Biochemist: The target is ribosome-binding factor A from Chloroflexota, with this sequence: MTRRQEQLNSQMMEILSTVVQSEMQDPRLQMLNVTRIQVNRDASHAMIYVVSLDKEHTPEEIETALGHAKGFLRSVLAQTLDLRHTPDLTFRYDKAAEGTERIMSLFDQIAEERSKNPPHFDEEPNE

The starting design is a 63-residue minibinder: QSPLEEAIKAETRYLLGLFRERFEELAERYLREAPYMTPEQREALGRGLEELREAIEELAALQ

Predicted complex (target, then binder):
Amino acid sequence: MTRRQEQLNSQMMEILSTVVQSEMQDPRLQMLNVTRIQVNRDASHAMIYVVSLDKEHTPEEIETALGHAKGFLRSVLAQTLDLRHTPDLTFRYDKAAEGTERIMSLFDQIAEERSKNPPHFDEEPNE
Amino acid sequence: QSPLEEAIKAETRYLLGLFRERFEELAERYLREAPYMTPEQREALGRGLEELREAIEELAALQ
Repeated sequence: MTRRQEQLNSQMMEILSTVVQSEMQDPRLQMLNVTRIQVNRDASHAMIYVVSLDKEHTPEEIETALGHAKGFLRSVLAQTLDLRHTPDLTFRYDKAAEGTERIMSLFDQIAEERSKNPPHFDEEPNE
Repeated sequence: QSPLEEAIKAETRYLLGLFRERFEELAERYLREAPYMTPEQREALGRGLEELREAIEELAALQ
């Protein structure tokens, strides 16, 4: 990724994370986090990855809703970044990042439980 | 084949590499720590790993 791509990626991440958390009206989009943004070499396109803490809606429903919100989100980017040519946006639900975070959270919960009830000497693994 | 379509494929290929490596790390940790877990904990993590594997396969199918 070039320095320009990295700078634009960081700026878009900052703006979209804020907008997603505070300015979305669609109920399918109320609990979104932006996990990653990837801008192509000529800055004509950006992939925006999201997860939802709200389990009321499917990834497909959320991607559809984001597609409908594309114009609004491009407008916010264009105005905030003063871009002559705003990248086209594609939205994807980040199922793999969500799954990774769930597994890491489970490991953290197990470690926390052990710190509250540490094993004694000669204690055997659980069955 | 459009420039947009090529950008999506390249990003997808990059992410697949990252998530496959991450899956292997988490699966190894699960195998290492599983004897010290309750049956409920093993089931929850095992189900989580299977779901992550499926999410990665779904991403790969977009290639």

How does it sit on the target?

Structural biologist: All the structures here are computed, and so is every verdict on whether a swap strengthens binding, weakens it or leaves it alone. The binder has two helices joined by a loop. The early part of its first helix lies against the target's strands, around R36, Q38, H45, Y49 and R92. The rest of that helix and the second helix flank a helical stretch of the target running from K95 to R114. The binder's loop meets the target's tail at P125 and N126.

Biochemist: Take L52F, in the binder's second helix. What does the leucine touch?

Structural biologist: It rests against the target's A96, G99 and I103. With phenylalanine, predicted affinity is far lower. The ring still reaches A96 and I103 but not G99, and the binder's M37 loses the target's F107. A rigid ring probably fits this spot poorly and shifts the helix.

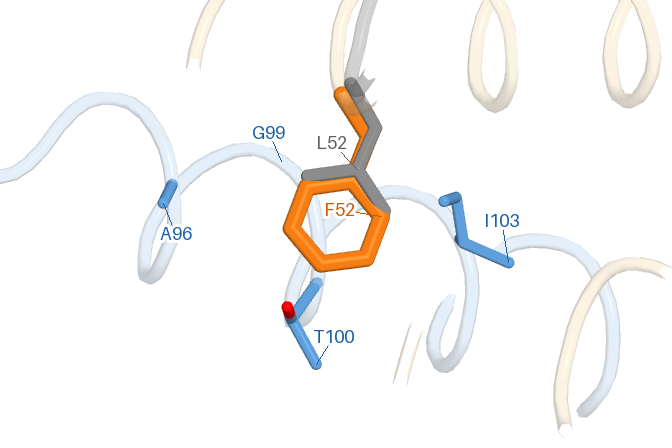
L52F beside the target's A96, G99, T100 and I103, with the old side chain in gray, the new one in orange and target residues in blue. Here and below, any dashes link polar atoms that lie close in one sampled model; a bond that most other predictions lack is treated as absent in the text.

Biochemist: What about E51N, next door?

Structural biologist: E51 forms a salt bridge with the target's R102. The calculation strongly disfavors the swap and cannot place the binder reliably, so there are no new contacts to read. Asparagine is shorter and neutral, which suggests the charge pair matters.

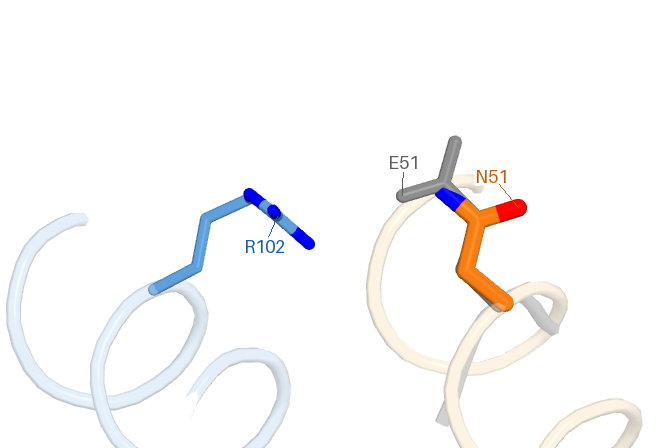
E51N laid onto the earlier design's pose, with the target's R102.

Biochemist: And Q41K, near the start of that helix?

Structural biologist: Q41 lies against the target's I110 and hydrogen-bonds to E113. Predicted affinity drops sharply, and the pose becomes uncertain. Lysine could in principle pair with E113, but the site may need the shape and hydrogen bonding of glutamine's amide.

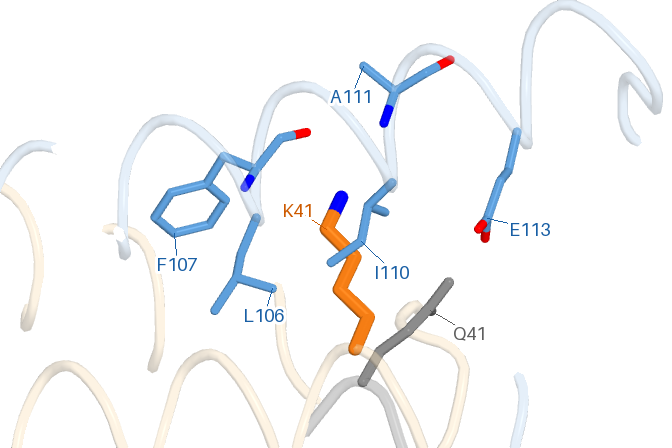
Q41K laid onto the earlier design's pose, with the target's L106, F107, I110, A111 and E113.

Biochemist: How does Y36M fare in the binder's loop?

Structural biologist: The tyrosine leans on the target's P125. This variant is heavily disfavored, with no dependable model of the complex. Aromatic rings stack well against proline, and a flexible methionine may be a poor substitute for that flat face.

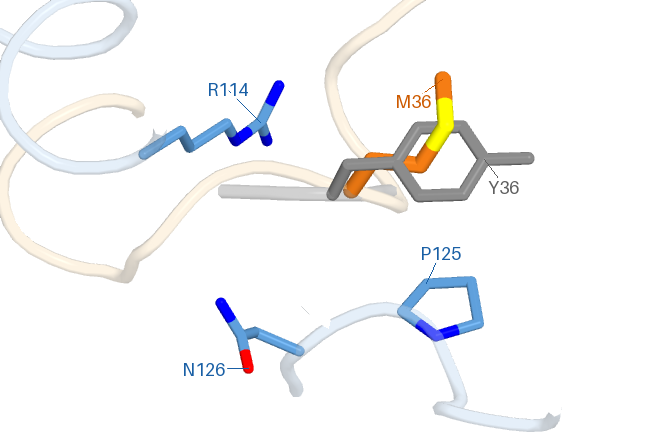
Y36M laid onto the earlier design's pose, with the target's R114, P125 and N126.

Biochemist: What happens with A44W?

Structural biologist: A44, in the second helix, touches the target's L106. Tryptophan gives much lower predicted affinity and no settled binding mode. The helices probably approach too closely here to admit such a large side chain.

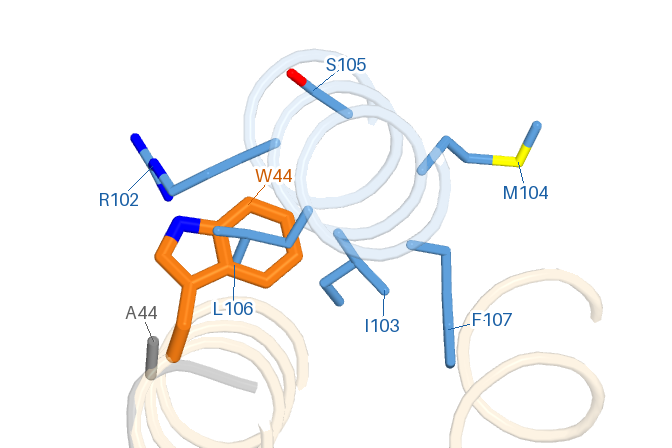
A44W laid onto the earlier design's pose, with target residues R102 through F107.

Biochemist: Back at position 52, what does L52H do?

Structural biologist: It replaces the same leucine, the one against the target's A96, G99 and I103. The calculation disfavors it by a wide margin and leaves the binder's placement in doubt. Histidine adds polarity to a nonpolar patch, but since phenylalanine also fares badly, ring shape may be the shared problem.

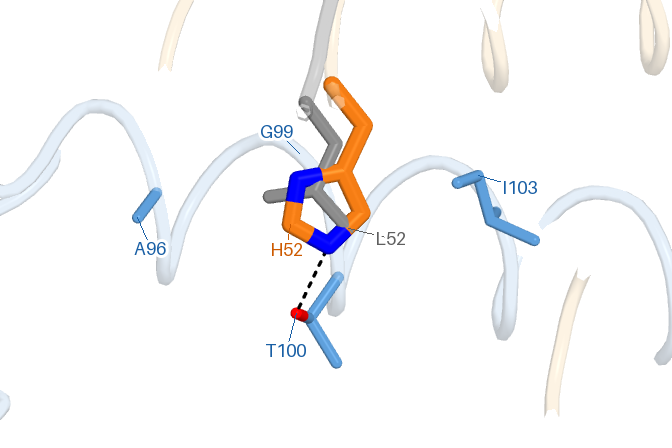
L52H with the target's A96, G99, T100 and I103.

Biochemist: Q41N keeps the amide on a shorter arm. How does that go?

Structural biologist: The glutamine, again, contacts the target's I110 and E113. Predicted affinity is far lower, and no trustworthy pose emerges. Taken with lysine, this suggests the position needs both the amide and the reach of glutamine.

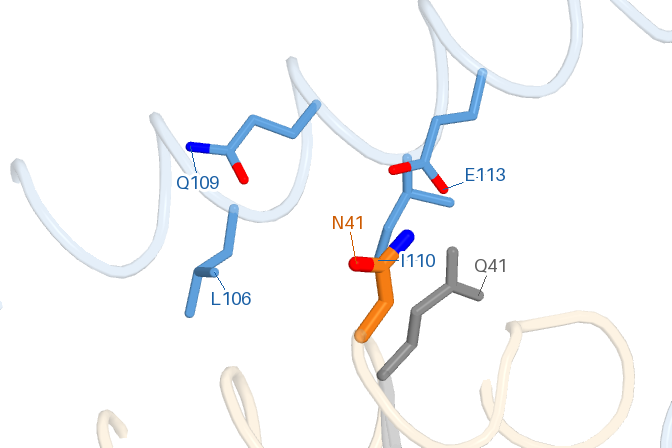
Q41N laid onto the earlier design's pose, with the target's L106, Q109, I110 and E113.

Biochemist: What about L62V, at the binder's C-terminal end?

Structural biologist: L62 only grazes the target's R92. Predicted affinity is lower with valine, which makes no consistent target contact. Far away in the binder's loop, P35 loses its backbone hydrogen bond to the target's N126, and Y36 loses P125. Valine is shorter and less suited to helices, but the local contacts don't explain those distant losses.

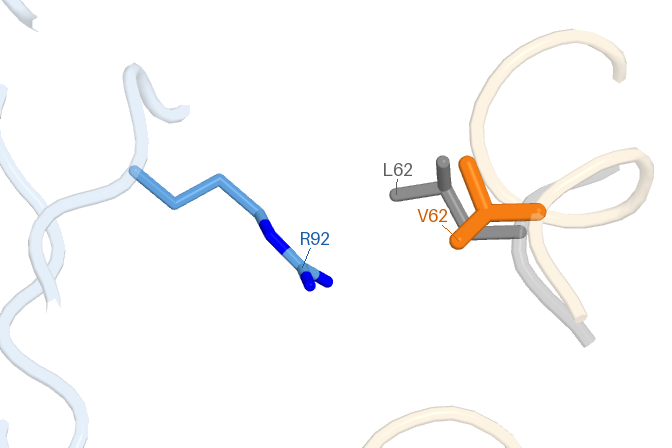
L62V with the target's R92.

Biochemist: And R42W?

Structural biologist: R42, early in the second helix, hydrogen-bonds to the backbone of the target's N126. The variant is strongly disfavored, and the complex cannot be modelled with any certainty. The hydrogen bond need not be the reason, since a bulky indole might simply crowd the target's tail or the binder's own loop.

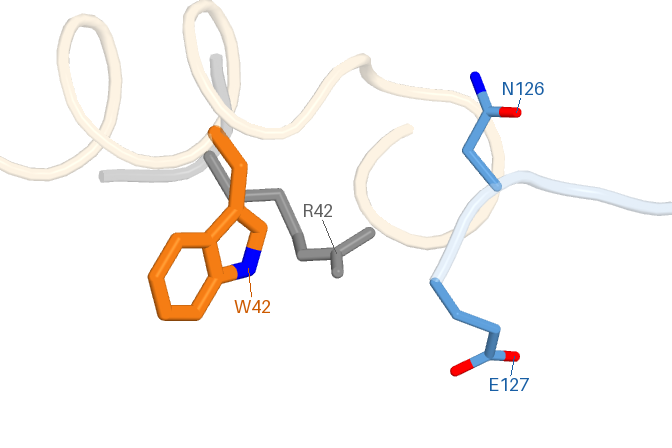
R42W laid onto the earlier design's pose, with the target's N126 and E127.

Biochemist: How does tryptophan do at position 51, in E51W?

Structural biologist: It replaces the glutamate paired with the target's R102. Predicted affinity falls a long way, with no reliable pose. Tryptophan can stack against arginine, but there is no sign that this helps. Both swaps here remove the negative charge, the likeliest common cause.

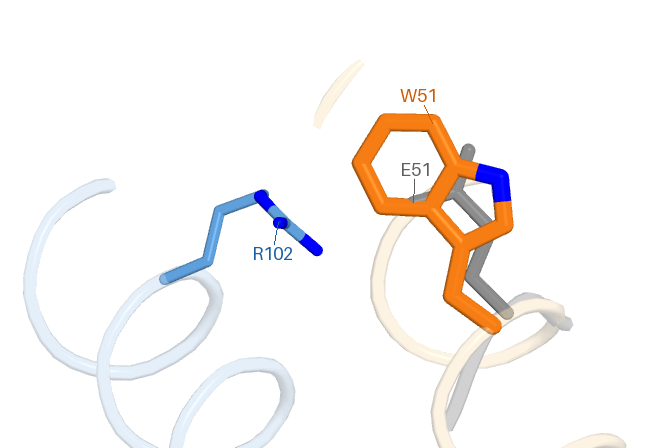
E51W laid onto the earlier design's pose, with the target's R102.

Biochemist: What does L45R do?

Structural biologist: L45 nestles among the target's L106, F107 and I110. Arginine is heavily disfavored, and the binder finds no clear position. Burying a charge in that hydrophobic cluster would be expected to cost a great deal.

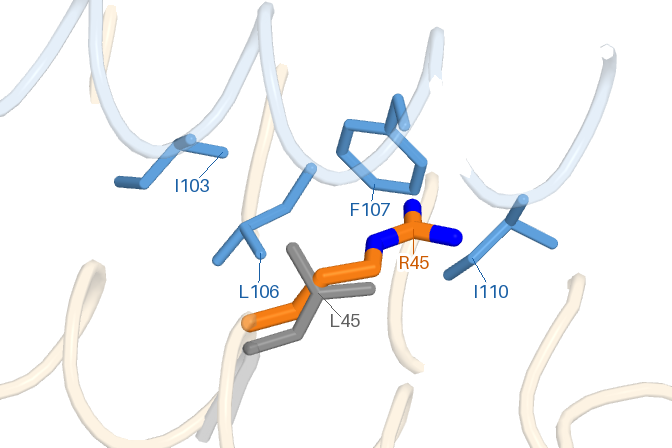
L45R laid onto the earlier design's pose, with the target's I103, L106, F107 and I110.

Biochemist: And P35S, in the loop?

Structural biologist: P35 sits against the target's P125, and its backbone hydrogen-bonds to that of N126. Predicted affinity is much lower with serine, and the docking is uncertain. Serine could make the same backbone bond, so the loss more likely reflects proline's stiffening of the loop or its nonpolar contact.

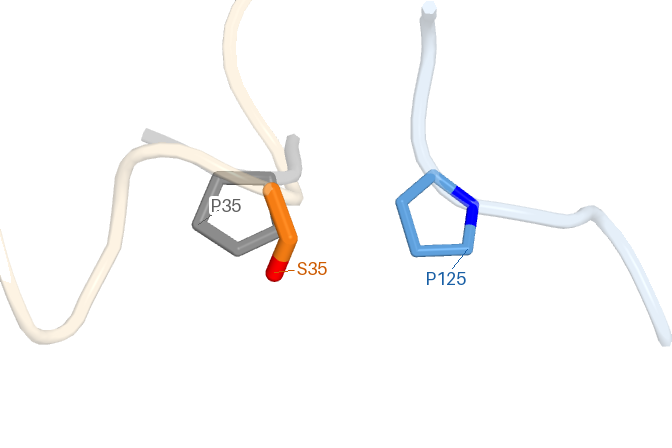
P35S laid onto the earlier design's pose, with the target's P125.

Biochemist: What about A7D, in the first helix?

Structural biologist: A7 just brushes N40, in a loop of the target. The calculation favors aspartate, and this variant replaces the starting design as the best design so far. D7 contacts the target's N40 and R41, forming a salt bridge with R41 and a hydrogen bond to its backbone, although the binder's L15 loses the target's Y49. The gain probably comes from offering that polar, positively charged loop an acidic partner.

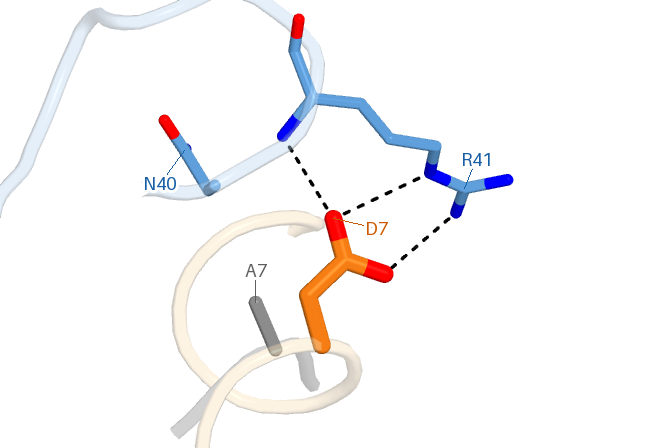
A7D, with the old binder laid onto the new pose, beside the target's N40 and R41.

Biochemist: With D7 in place, what does F19W do?

Structural biologist: F19, further along the first helix, covers the target's A96 and A97. Predicted affinity is higher, so W19 joins D7 in the best design so far. The indole keeps both alanines and extends to T100. Elsewhere, the binder's E11 gains a salt bridge with the target's R36 and L15 regains Y49, while D7 loses its hydrogen bond to the R41 backbone and L52 loses G99. The small alanines seem to leave room for a broader ring, though the shifted contacts may contribute too.

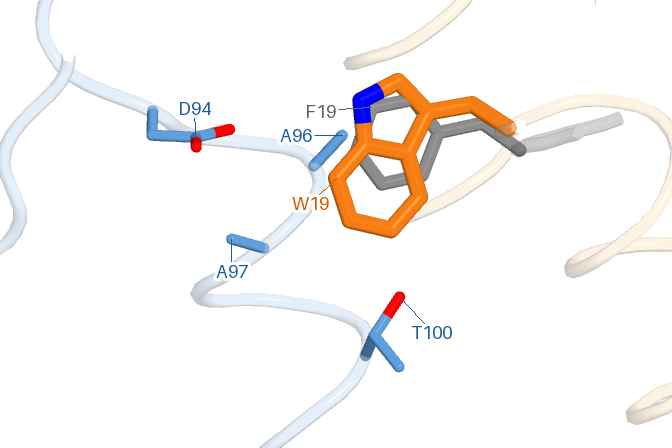
F19W with the target's D94, A96, A97 and T100.

Biochemist: How does R42I fare on that background?

Structural biologist: In this design, R42 has only glancing contact with the target's N126 and E127. Predicted affinity is essentially unchanged, and the swap is not carried forward. Isoleucine has no lasting contact with the target, and the binder's L62 loses the target's R92. Arginine thus looks dispensable here, which fits bulk being tryptophan's problem, although the two swaps are made on different backgrounds.

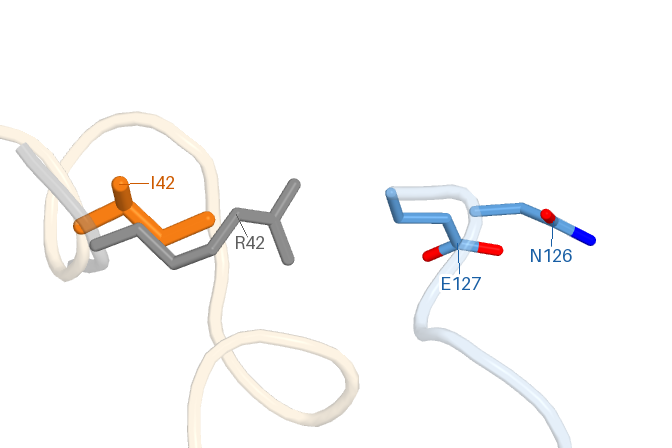
R42I with the target's N126 and E127.

Biochemist: And E58N, late in the second helix?

Structural biologist: E58 lies along the target's K95 and forms a salt bridge with it. The calculation strongly disfavors the swap, so glutamate stays. Asparagine hardly reaches K95, and losing both charge and length probably accounts for the drop.

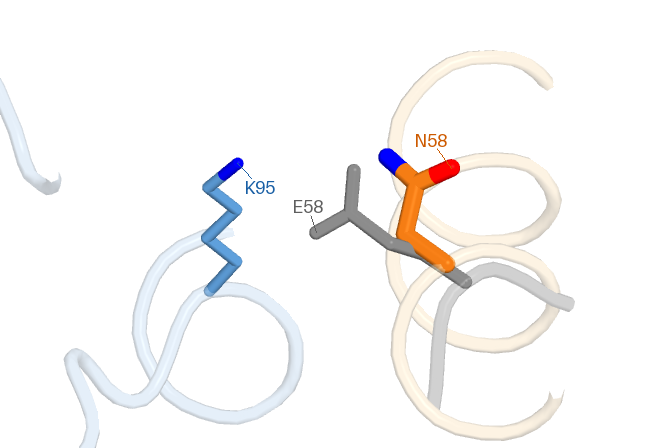
E58N with the target's K95.

Biochemist: Which design is best overall?

Structural biologist: The one carrying A7D and F19W. Its predicted affinity is far higher than the starting design's, and its interface is modelled with confidence. Its sequence is: QSPLEEDIKAETRYLLGLWRERFEELAERYLREAPYMTPEQREALGRGLEELREAIEELAALQ

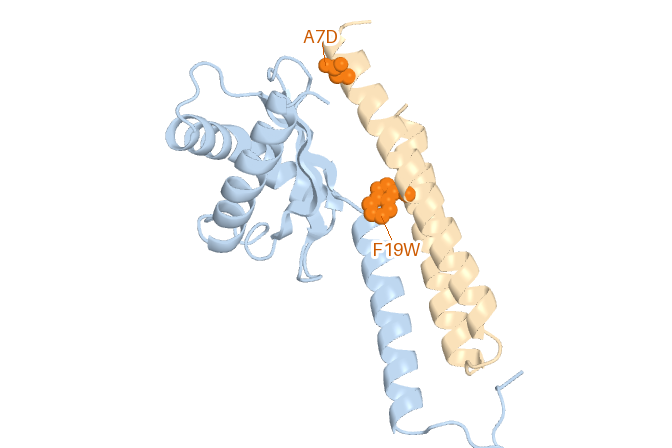
The whole final complex, with the target in pale blue, the binder in pale orange and the side chains that differ from the start as orange spheres.

Biochemist: So what does this target want from a binder?

Structural biologist: The predictions favor a fitted nonpolar surface along the target's helical stretch. On the binder, that means a broad tryptophan at 19 over the target's A96, A97 and T100, leucine at 52 against A96 and I103, leucine at 45 among L106, F107 and I110, and a small residue at 44. The binder's L26, M37 and L49 add to that surface, and L4, I8, E11 and L15 meet the target's strands, though no variant tests them.

Around this core, the calculation favors glutamates at 51 and 58 for the target's R102 and K95, and glutamine at 41 for I110 and E113. It also favors aspartate at 7 by the target's N40 and R41, although only N40 remains a clear contact in the final model. The binder's P35 and Y36 are best kept facing the target's tail, and leucine is preferred to valine at 62.

The changes it disfavors most are rings at 52, tryptophan at 42 or 44, a positive charge at 45, loss of the acids at 51 or 58, and the replacements tried at 35, 36 and 41.